The target is a bacterial cupin, a protein from a family built on a β-barrel fold. Its site consists mostly of strands, with aromatic side chains set among charged ones.

Target sequence: MEIEVRKPTPEELEKLNIKSWPIWEKEESSFDWYYDEQETCYFLEGEVEVELPDGRRIKVEKGDLAVFPQGLKCKWNIKKAVRKHYNFG

Starting antibody Fv: VH: QVQLQESGPGLVKPSETLSLTCAVSGYSVNGNFWWGWIRQPPGKGLEWIGSILGGRYTSYNPSLKSRVTISVDTSKNQFSLKLSSVTAADTAVYYCAGRKNDSFAFDNWGQGTLVTVSS VL: QSVLTQPPSVSAAPGQKVTISCSGSSSDLSNVLVSWYQQLPGTAPKKLIYDNNKRASGIPDRFSGSKSGTSATLGITGLQTGDEADYYCGTSISNRRFVFGGGTKLEIK

Co-folded model of the target and the binder:
């Protein structure tokens, strides 16, 4: 399973209507997580290292659009307090 | 600050639908909270039934999913539980509760309301 | 599927210390963030501990939480008769799922 991470254009953010998506925040912490369905996130603040089951570590930070696939098991290691928009499906 | 209050019938007949409402004050029901329903059969433990985020996303306990609907009424600032096809096993105290979207814990709880399923 | 296991009951005398365990049944969920709830007789549950070891506002420091591997522990020191209650652990492994432990009855003799 792969996490898509990229820097979106302003036009893409507008088309997705990112500002209508709910906000999630979390301080520095570490925890296991499971994605019951695909989740698309746009990071407004922070930095997380996401550890995949195969041991790869993916950095996601401010300005990133990240897509977490359905069924993904991972570990979140929040290095700087996160604030993000998110959407399911 | 956020306050929750359950309401609804205390008695429901078998095979009918259990219907409860939770009034939310001090925060918008469409806000950044997961609004949940949790039940507790007499003398037993807590069971999470399901939650709804701001009227947008629902999540249900897999063991109950086929019988559960949670919805929001924005005009009354309330959220509701419907549990269909009830049996005596659904007799419980029902709590509404709130969990901030960024929280891993239910911070706000209603008082609870006993619902008895009996003919 | 994740199941949180707690002992059905624990007991201790006033002034003593007690611990209540909460164990996950799945190794894939060994690093979860655990919360603890107190339910006094006839009342709704109240959050005591969140994020494994952080006390909720207004909770005295004789209540503590810790976690090691797949096991979380609620500790209560200086036990008082008013501490007689049911205690539940809980966790969320996603934004969409929440699970409670089976509960532990604390008896003060």
């Amino acid at each position: 399973m792969e996490i898509e991470v990229r820097k979106p254009t302003p036009e893409e953010l507008e088309k997705l209507n990112i500002k209508s998506w709910p906000i999630w925040e979390k301080e520095e912490s570490s925890f296991d997580w499971y994605y019951d369905e695909q989740e698309t996130c746009y990071f407004l603040e922070g930095e997380v290292e996401v550890e995949l089951p195969d041991g790869r570590r993916i950095k996601v930070e401010k300005g990133d659009l990240a897509v977490f696939p359905q069924g993904l098991k991972c570990k979140w290691n929040i290095k700087k307090a996160v604030r993000k928009h998110y959407n399911f499906g | 600050q956020v306050q929750l209050q359950e309401s609804g019938p205390g008695l429901v007949k078998p095979s009918e639908t259990l219907s409860l409402t939770c009034a939310v004050s001090g925060y918008s029901v469409n806000g950044n909270f997961w609004w949940g329903w949790i039940r507790q059969p007499p003398g037993k433990g807590l069971e999470w039934i399901g939650s709804i985020l701001g009227g947008r996303y629902t999540s249900y306990n897999p063991s109950l999913k086929s019988r559960v609907t949670i919805s929001v009424d924005t005009s009354k600032n309330q959220f509701s539980l419907k549990l269909s096809s009830v049996t005596a096993a659904d007799t419980a105290v029902y709590y509404c509760a709130g969990r901030k979207n960024d929280s891993f814990a239910f911070d706000n709880w209603g008082q609870g309301t006993l619902v008895t399923v009996s003919s | 599927q994740s199941v949180l296991t707690q002992p059905p009951s624990v007991s201790a005398a006033p002034g003593q210390k007690v611990t209540i365990s909460c164990s996950g049944s799945s190794s894939d969920l060994s690093n979860v963030l655990v919360s603890w709830y107190q339910q006094l007789p006839g009342t709704a549950p109240k959050k005591l501990i969140y994020d494994n070891n952080k006390r909720a506002s207004g909770i005295p420091d004789r209540f503590s939480g810790s976690k090691s591997g797949t096991s979380a522990t609620l500790g209560i020191t200086g036990l008082q008769t008013g501490d007689e209650a049911d205690y539940y652990c809980g966790t969320s492994i996603s934004n969409r799922r929440f699970v409670f432990g089976g509960g532990t009855k604390l008896e003060i003799k």

Structures and outcomes are computed rather than measured, reflecting how a model rates each predicted interface. Numbering is sequential along each chain. Antibody residues are marked heavy or light, and all others belong to the target.

## Mutant 1

Q: Heavy Phe104 rests against Trp24, Phe31 and Trp33, and light Asn95 against Trp33. What does heavy F104D/light N95D do?

A: It scores below the template, here the starting design. Heavy Asp104 makes no stable contact, while light Asp95 touches Trp33 and Phe88 near the like-charged Glu39. Removing a ring from an aromatic cluster is the likely cost.

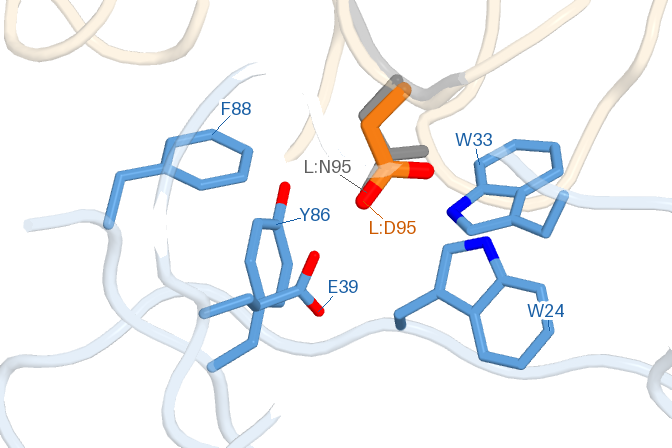
Light N95D with Trp33, Glu39 and Phe88, showing the old side chain in gray, the new in orange and target residues in blue. The close-ups each come from a single predicted structure, whose polar contacts are dashed; a bond that most other predictions lack is treated as absent in the text.

## Mutant 2

Q: Heavy Arg56 touches Pro22 and hydrogen-bonds to Ser20 and Asn87; light Asn31 bonds to Ser30 and Asp32. How does heavy R56L/light N31L fare?

A: It scores about level with the template, which stays. Both leucines only graze the target, but new contacts, including a salt bridge from light Lys67 to Asp32, may compensate.

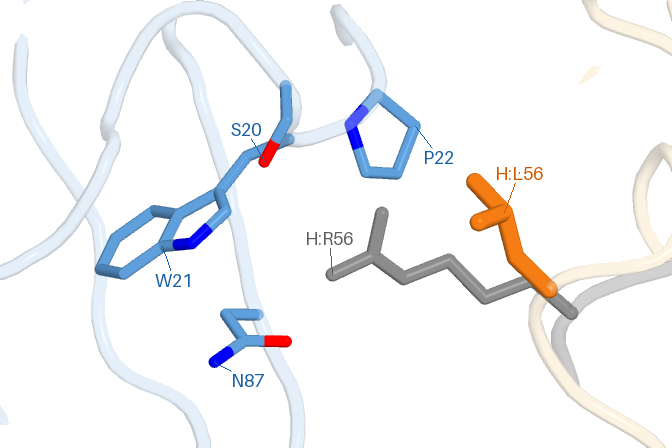
Heavy R56L with Ser20, Pro22 and Asn87.

## Mutant 3

Q: Heavy Asp102 lies against the like-charged Glu25, and light Leu33 against Phe31. What follows from heavy D102S/light L33W?

A: The mutant underperforms in silico. Heavy Ser102 bonds to Glu25's backbone, and light Trp33 touches Lys26, Ser29 and Phe31. The bulky indole may displace its neighbors, since heavy Phe104 loses Phe31.

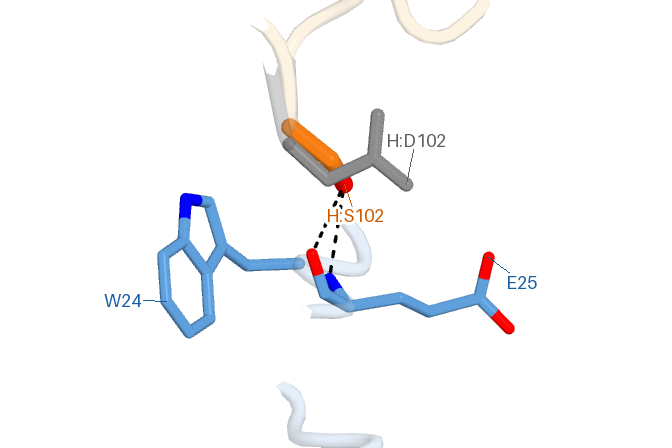
Heavy D102S with Trp24 and Glu25.

## Mutant 4

Q: Heavy Tyr57 contacts Pro22 and Phe88, bonding to Asn87 and Phe88's backbone; light Asp28 pairs with Lys73. What about heavy Y57V/light D28H?

A: It scores far below the template. Heavy Val57 scarcely reaches Phe88, and light His28 moves to Tyr34. Losing both ring packing and a salt bridge probably explains the drop.

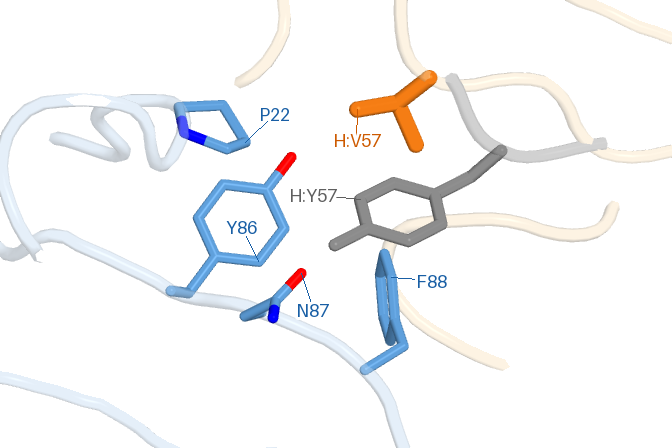
Heavy Y57V with Pro22, Asn87 and Phe88.

## Mutant 5

Q: Heavy Y57M/light S94Y replaces that same tyrosine and a serine that touches Trp33 and bonds to Asp36. What happens?

A: This pair underperforms in silico. Heavy Met57 meets Glu37 and Phe88, and light Tyr94 lies along Asp32, Trp33 and Tyr34. The new packing apparently cannot repay the lost hydrogen bonds.

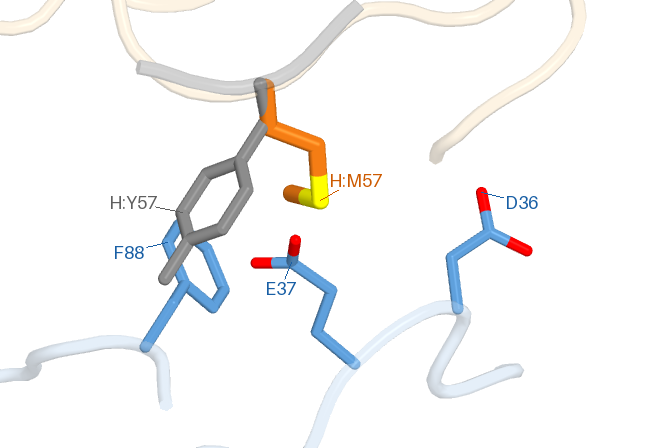
Heavy Y57M with Glu37 and Phe88, the old binder overlaid on the new pose.

## Mutant 6

Q: How does heavy Y57Q/light S94R fare, replacing those same partners of Phe88 and Asp36 with long polar side chains?

A: It scores far below the template. The antibody cannot be placed reliably, so no contacts are available to explain why.

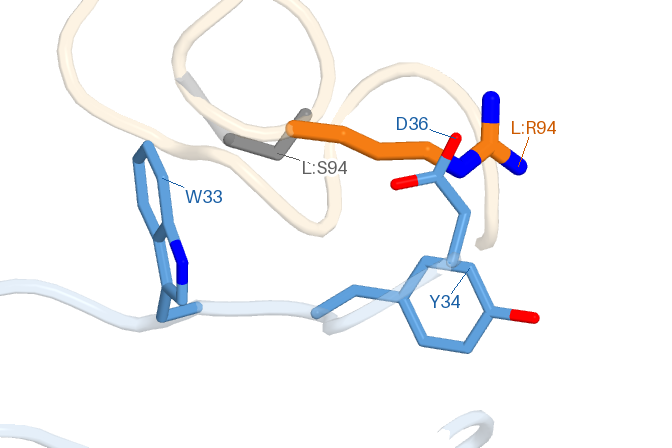
Light S94R with Trp33, Tyr34 and Asp36.

## Mutant 7

Q: Heavy Gly54 has no stable contact, while heavy Asn101 hydrogen-bonds to Ile23, Trp24 and Tyr86. What does heavy G54R/N101D do?

A: It scores above the template and takes its place. Heavy Arg54 and heavy Asp101 both bond to Tyr86, although the Ile23 and Trp24 bonds go. Heavy Asp102 gains Trp24 packing and a bond to Glu25's backbone. This rearranged network may help, but neither replacement is isolated.

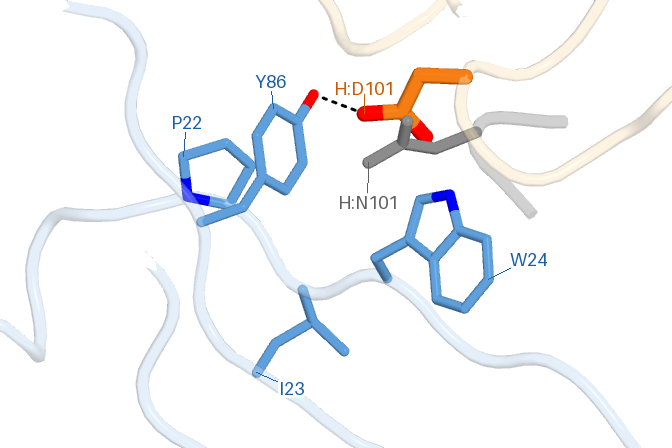
Heavy N101D with Ile23, Trp24 and Tyr86.

## Mutant 8

Q: Heavy Asp101 bonds to Tyr86, and light Asp28 pairs with Lys73. How does heavy D101I/light D28W compare?

A: It underperforms badly in silico. Heavy Ile101 nestles against Pro22, Ile23 and Tyr86, while light Trp28 merely brushes Asp32. The salt bridge and both Tyr86 bonds vanish, a plausible cause.

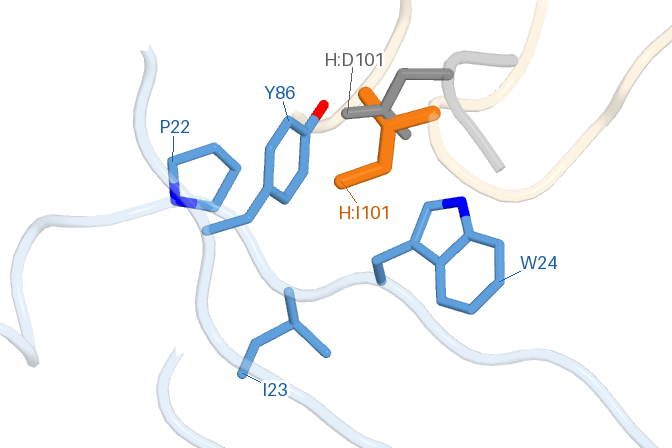
Heavy D101I with Pro22, Ile23 and Tyr86.

## Mutant 9

Q: Light Ser30 grazes Asp32, and light Lys54 forms a salt bridge with Glu27. What comes of light S30N/K54Y?

A: The result is roughly a tie, and the template stays. Light Asn30's backbone bonds to Asp32, while light Tyr54 finds no lasting partner. The bridge may be dispensable, or its loss offset.

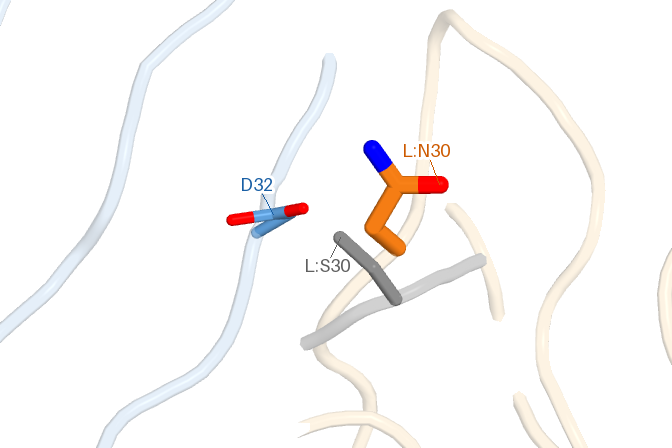
Light S30N with Asp32.

## Mutant 10

Q: Heavy Asp101 holds Tyr86, and light Ile93 skims Trp33 and Tyr34. Where does heavy D101N/light I93F land?

A: It scores below the template. Heavy Asn101 regains its Ile23 and Trp24 bonds, and light Phe93 pairs backbones with Tyr34. Heavy Arg54 lets go of Tyr86, but these mixed changes give no clear explanation.

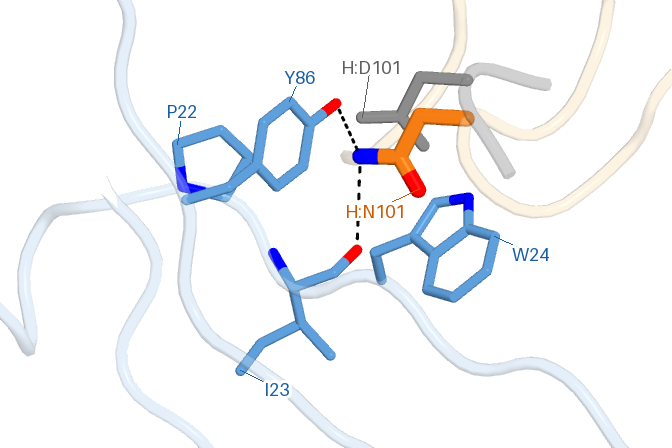
Heavy D101N with Ile23, Trp24 and Tyr86.

## Mutant 11

Q: Light Asp28 pairs with Lys73, and light Ser92 just reaches Trp33. What is the effect of light D28E/S92I?

A: The mutant scores far below the template. Light Ile92 presses on Trp33, but light Glu28 loses the salt bridge despite keeping its charge, and light Ser94 loses its Asp36 bond. Extra length or branching may distort these loops.

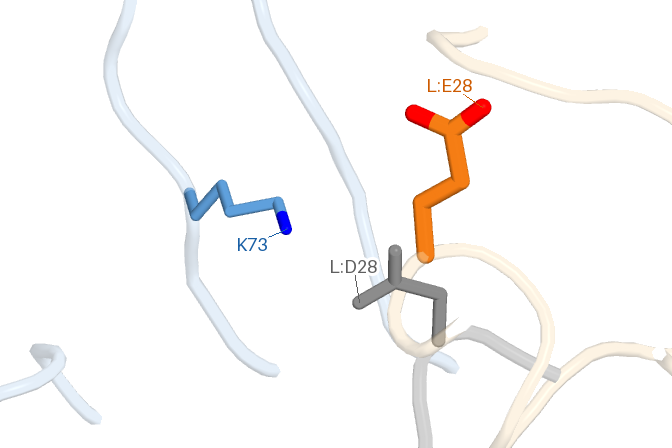
Light D28E with Lys73.

## Mutant 12

Q: Heavy Phe104 now touches Lys26, Phe31 and Trp33, the last also grazed by light Ser92. How does heavy F104M/light S92P do?

A: It outperforms in silico and becomes the template. Heavy Met104 keeps those partners and adds Trp24, while light Pro92 sits against Trp33. Methionine preserves nonpolar packing and proline may stiffen its loop, though their contributions are not separated.

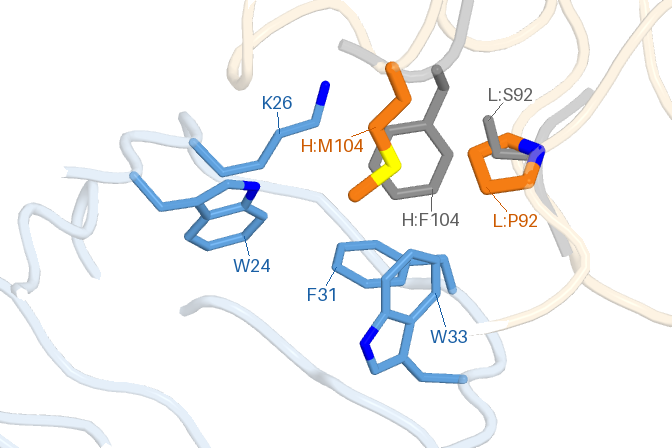
Heavy F104M/light S92P with Trp24, Lys26, Phe31 and Trp33.

## Mutant 13

Q: Heavy Arg54 now touches Pro22 and bonds to Ser20; light Asn95 bonds to Glu39 and the backbones of Tyr34, Asp36 and Glu37. What about heavy R54F/light N95H?

A: It scores below the template. Heavy Phe54 keeps only Pro22. Light His95 lies among aromatics and bonds to Glu39 and Lys84, perhaps too little return for the lost backbone bonds.

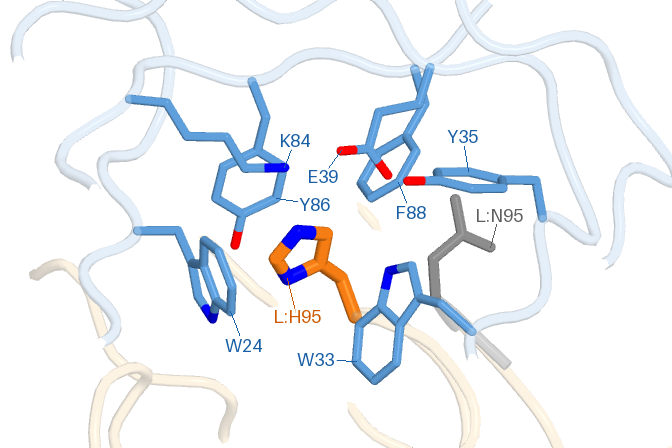
Light N95H with Trp33, Glu39, Lys84 and Phe88.

## Mutant 14

Q: Light Asn31 bonds to Asp32, and light Asp51 pairs with Lys26 near Glu27. What does light N31H/D51F yield?

A: In silico, it underperforms by a wide margin. Light His31 has no stable contact, and light Phe51 leans on Lys26 and Phe31. That packing probably cannot replace the polar anchors.

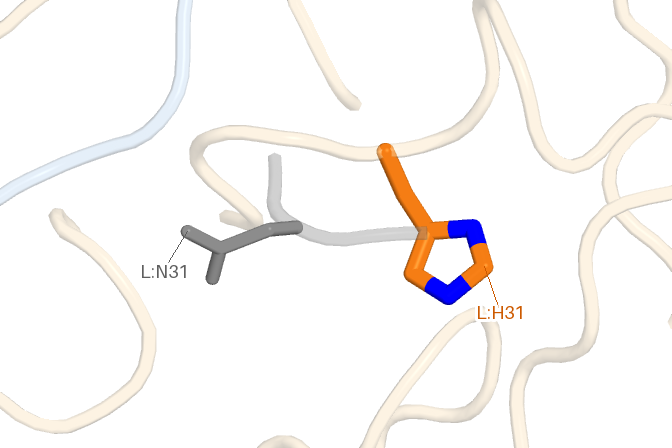
Light N31H, with the old binder overlaid on the new pose.

## Mutant 15

Q: Heavy Asp101 now contacts Trp24, while heavy Asp102 lies against Glu25 and bonds through its backbone to Lys26. How does heavy D101N/D102H compare?

A: It scores about the same and is not kept. Heavy Asn101 bonds to Ile23's backbone, and heavy His102 retains the Lys26 bond. Relief of charge repulsion may balance the lost Glu25 packing.

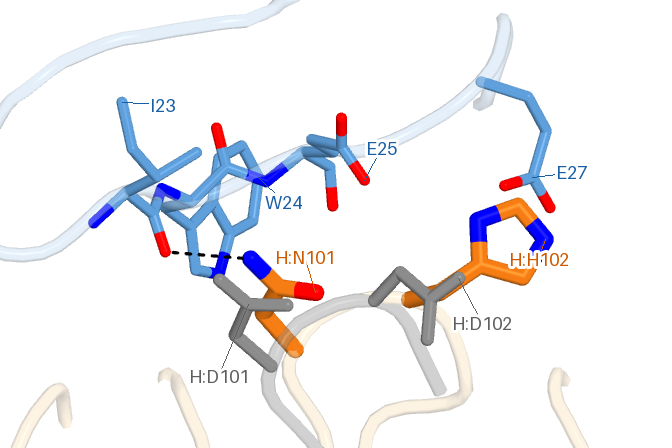
Heavy D101N/D102H with Ile23, Trp24 and Glu25.

## Mutant 16

Q: Heavy Met104 touches Trp24, Lys26, Phe31 and Trp33; light Asn95 touches Trp33 and Tyr35 and bonds to Glu39 and nearby backbone. What does heavy M104F/light N95E do?

A: It scores above the template and is kept. Heavy Phe104 has the same partners as the methionine. Light Glu95 lies against Trp33 and Phe88, retaining the Tyr34 backbone bond. Closer aromatic packing may outweigh repulsion from Glu39, but the contacts leave this uncertain.

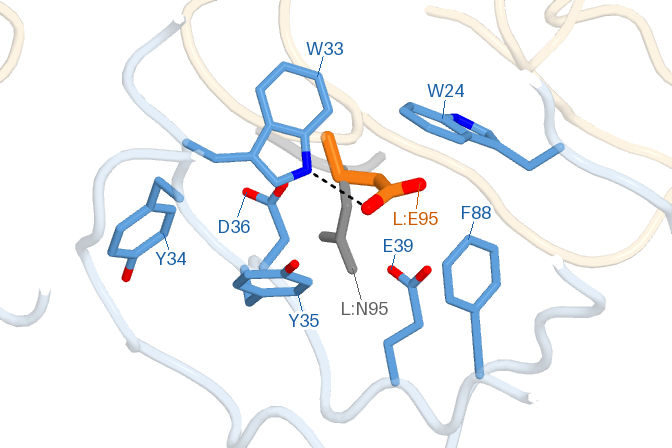
Light N95E with Trp33, Tyr34, Glu39 and Phe88.

## The resulting design

Mutant 16 is the best overall, scoring far above the start with a confidently predicted interface. It carries heavy G54R/N101D and light S92P/N95E.

Final sequence: VH: QVQLQESGPGLVKPSETLSLTCAVSGYSVNGNFWWGWIRQPPGKGLEWIGSILRGRYTSYNPSLKSRVTISVDTSKNQFSLKLSSVTAADTAVYYCAGRKDDSFAFDNWGQGTLVTVSS VL: QSVLTQPPSVSAAPGQKVTISCSGSSSDLSNVLVSWYQQLPGTAPKKLIYDNNKRASGIPDRFSGSKSGTSATLGITGLQTGDEADYYCGTPISERRFVFGGGTKLEIK

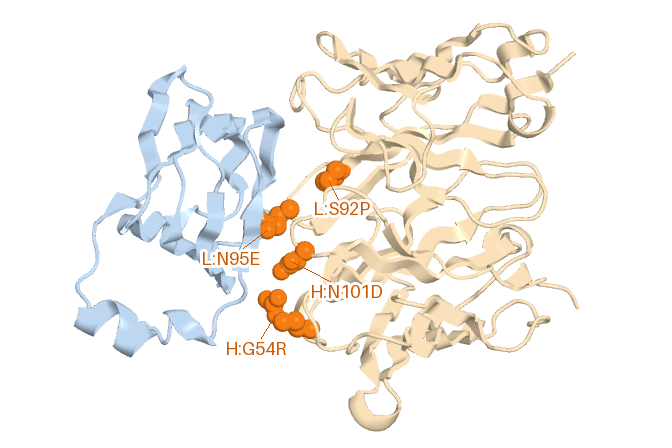
The final complex, with the target pale blue, the antibody pale orange and side chains that differ from the start as orange spheres.

The predictions favor nonpolar packing on this target's aromatics: phenylalanine or methionine at heavy 104 against Trp24, Phe31 and Trp33, light Pro92 on Trp33, and heavy Trp34 and heavy Tyr57 on Phe88. Light Glu95 spans Trp33 and Phe88 despite its charge.

Around this core they favor polar partners: heavy Arg54 and heavy Asp101 for Tyr86, light Asn31 for Asp32, light Asp51 for Lys26, light Ser94 and light Arg97 for Asp36, and light Arg96 for Glu37.

Because replacements came in pairs, the cautions are tentative. The predictions disfavor an acid at heavy 104, losing heavy Tyr57, and most trades of polar anchors for bulk. Every mutant replacing light Asp28 also scores far lower, although its Lys73 bridge is absent from the final model.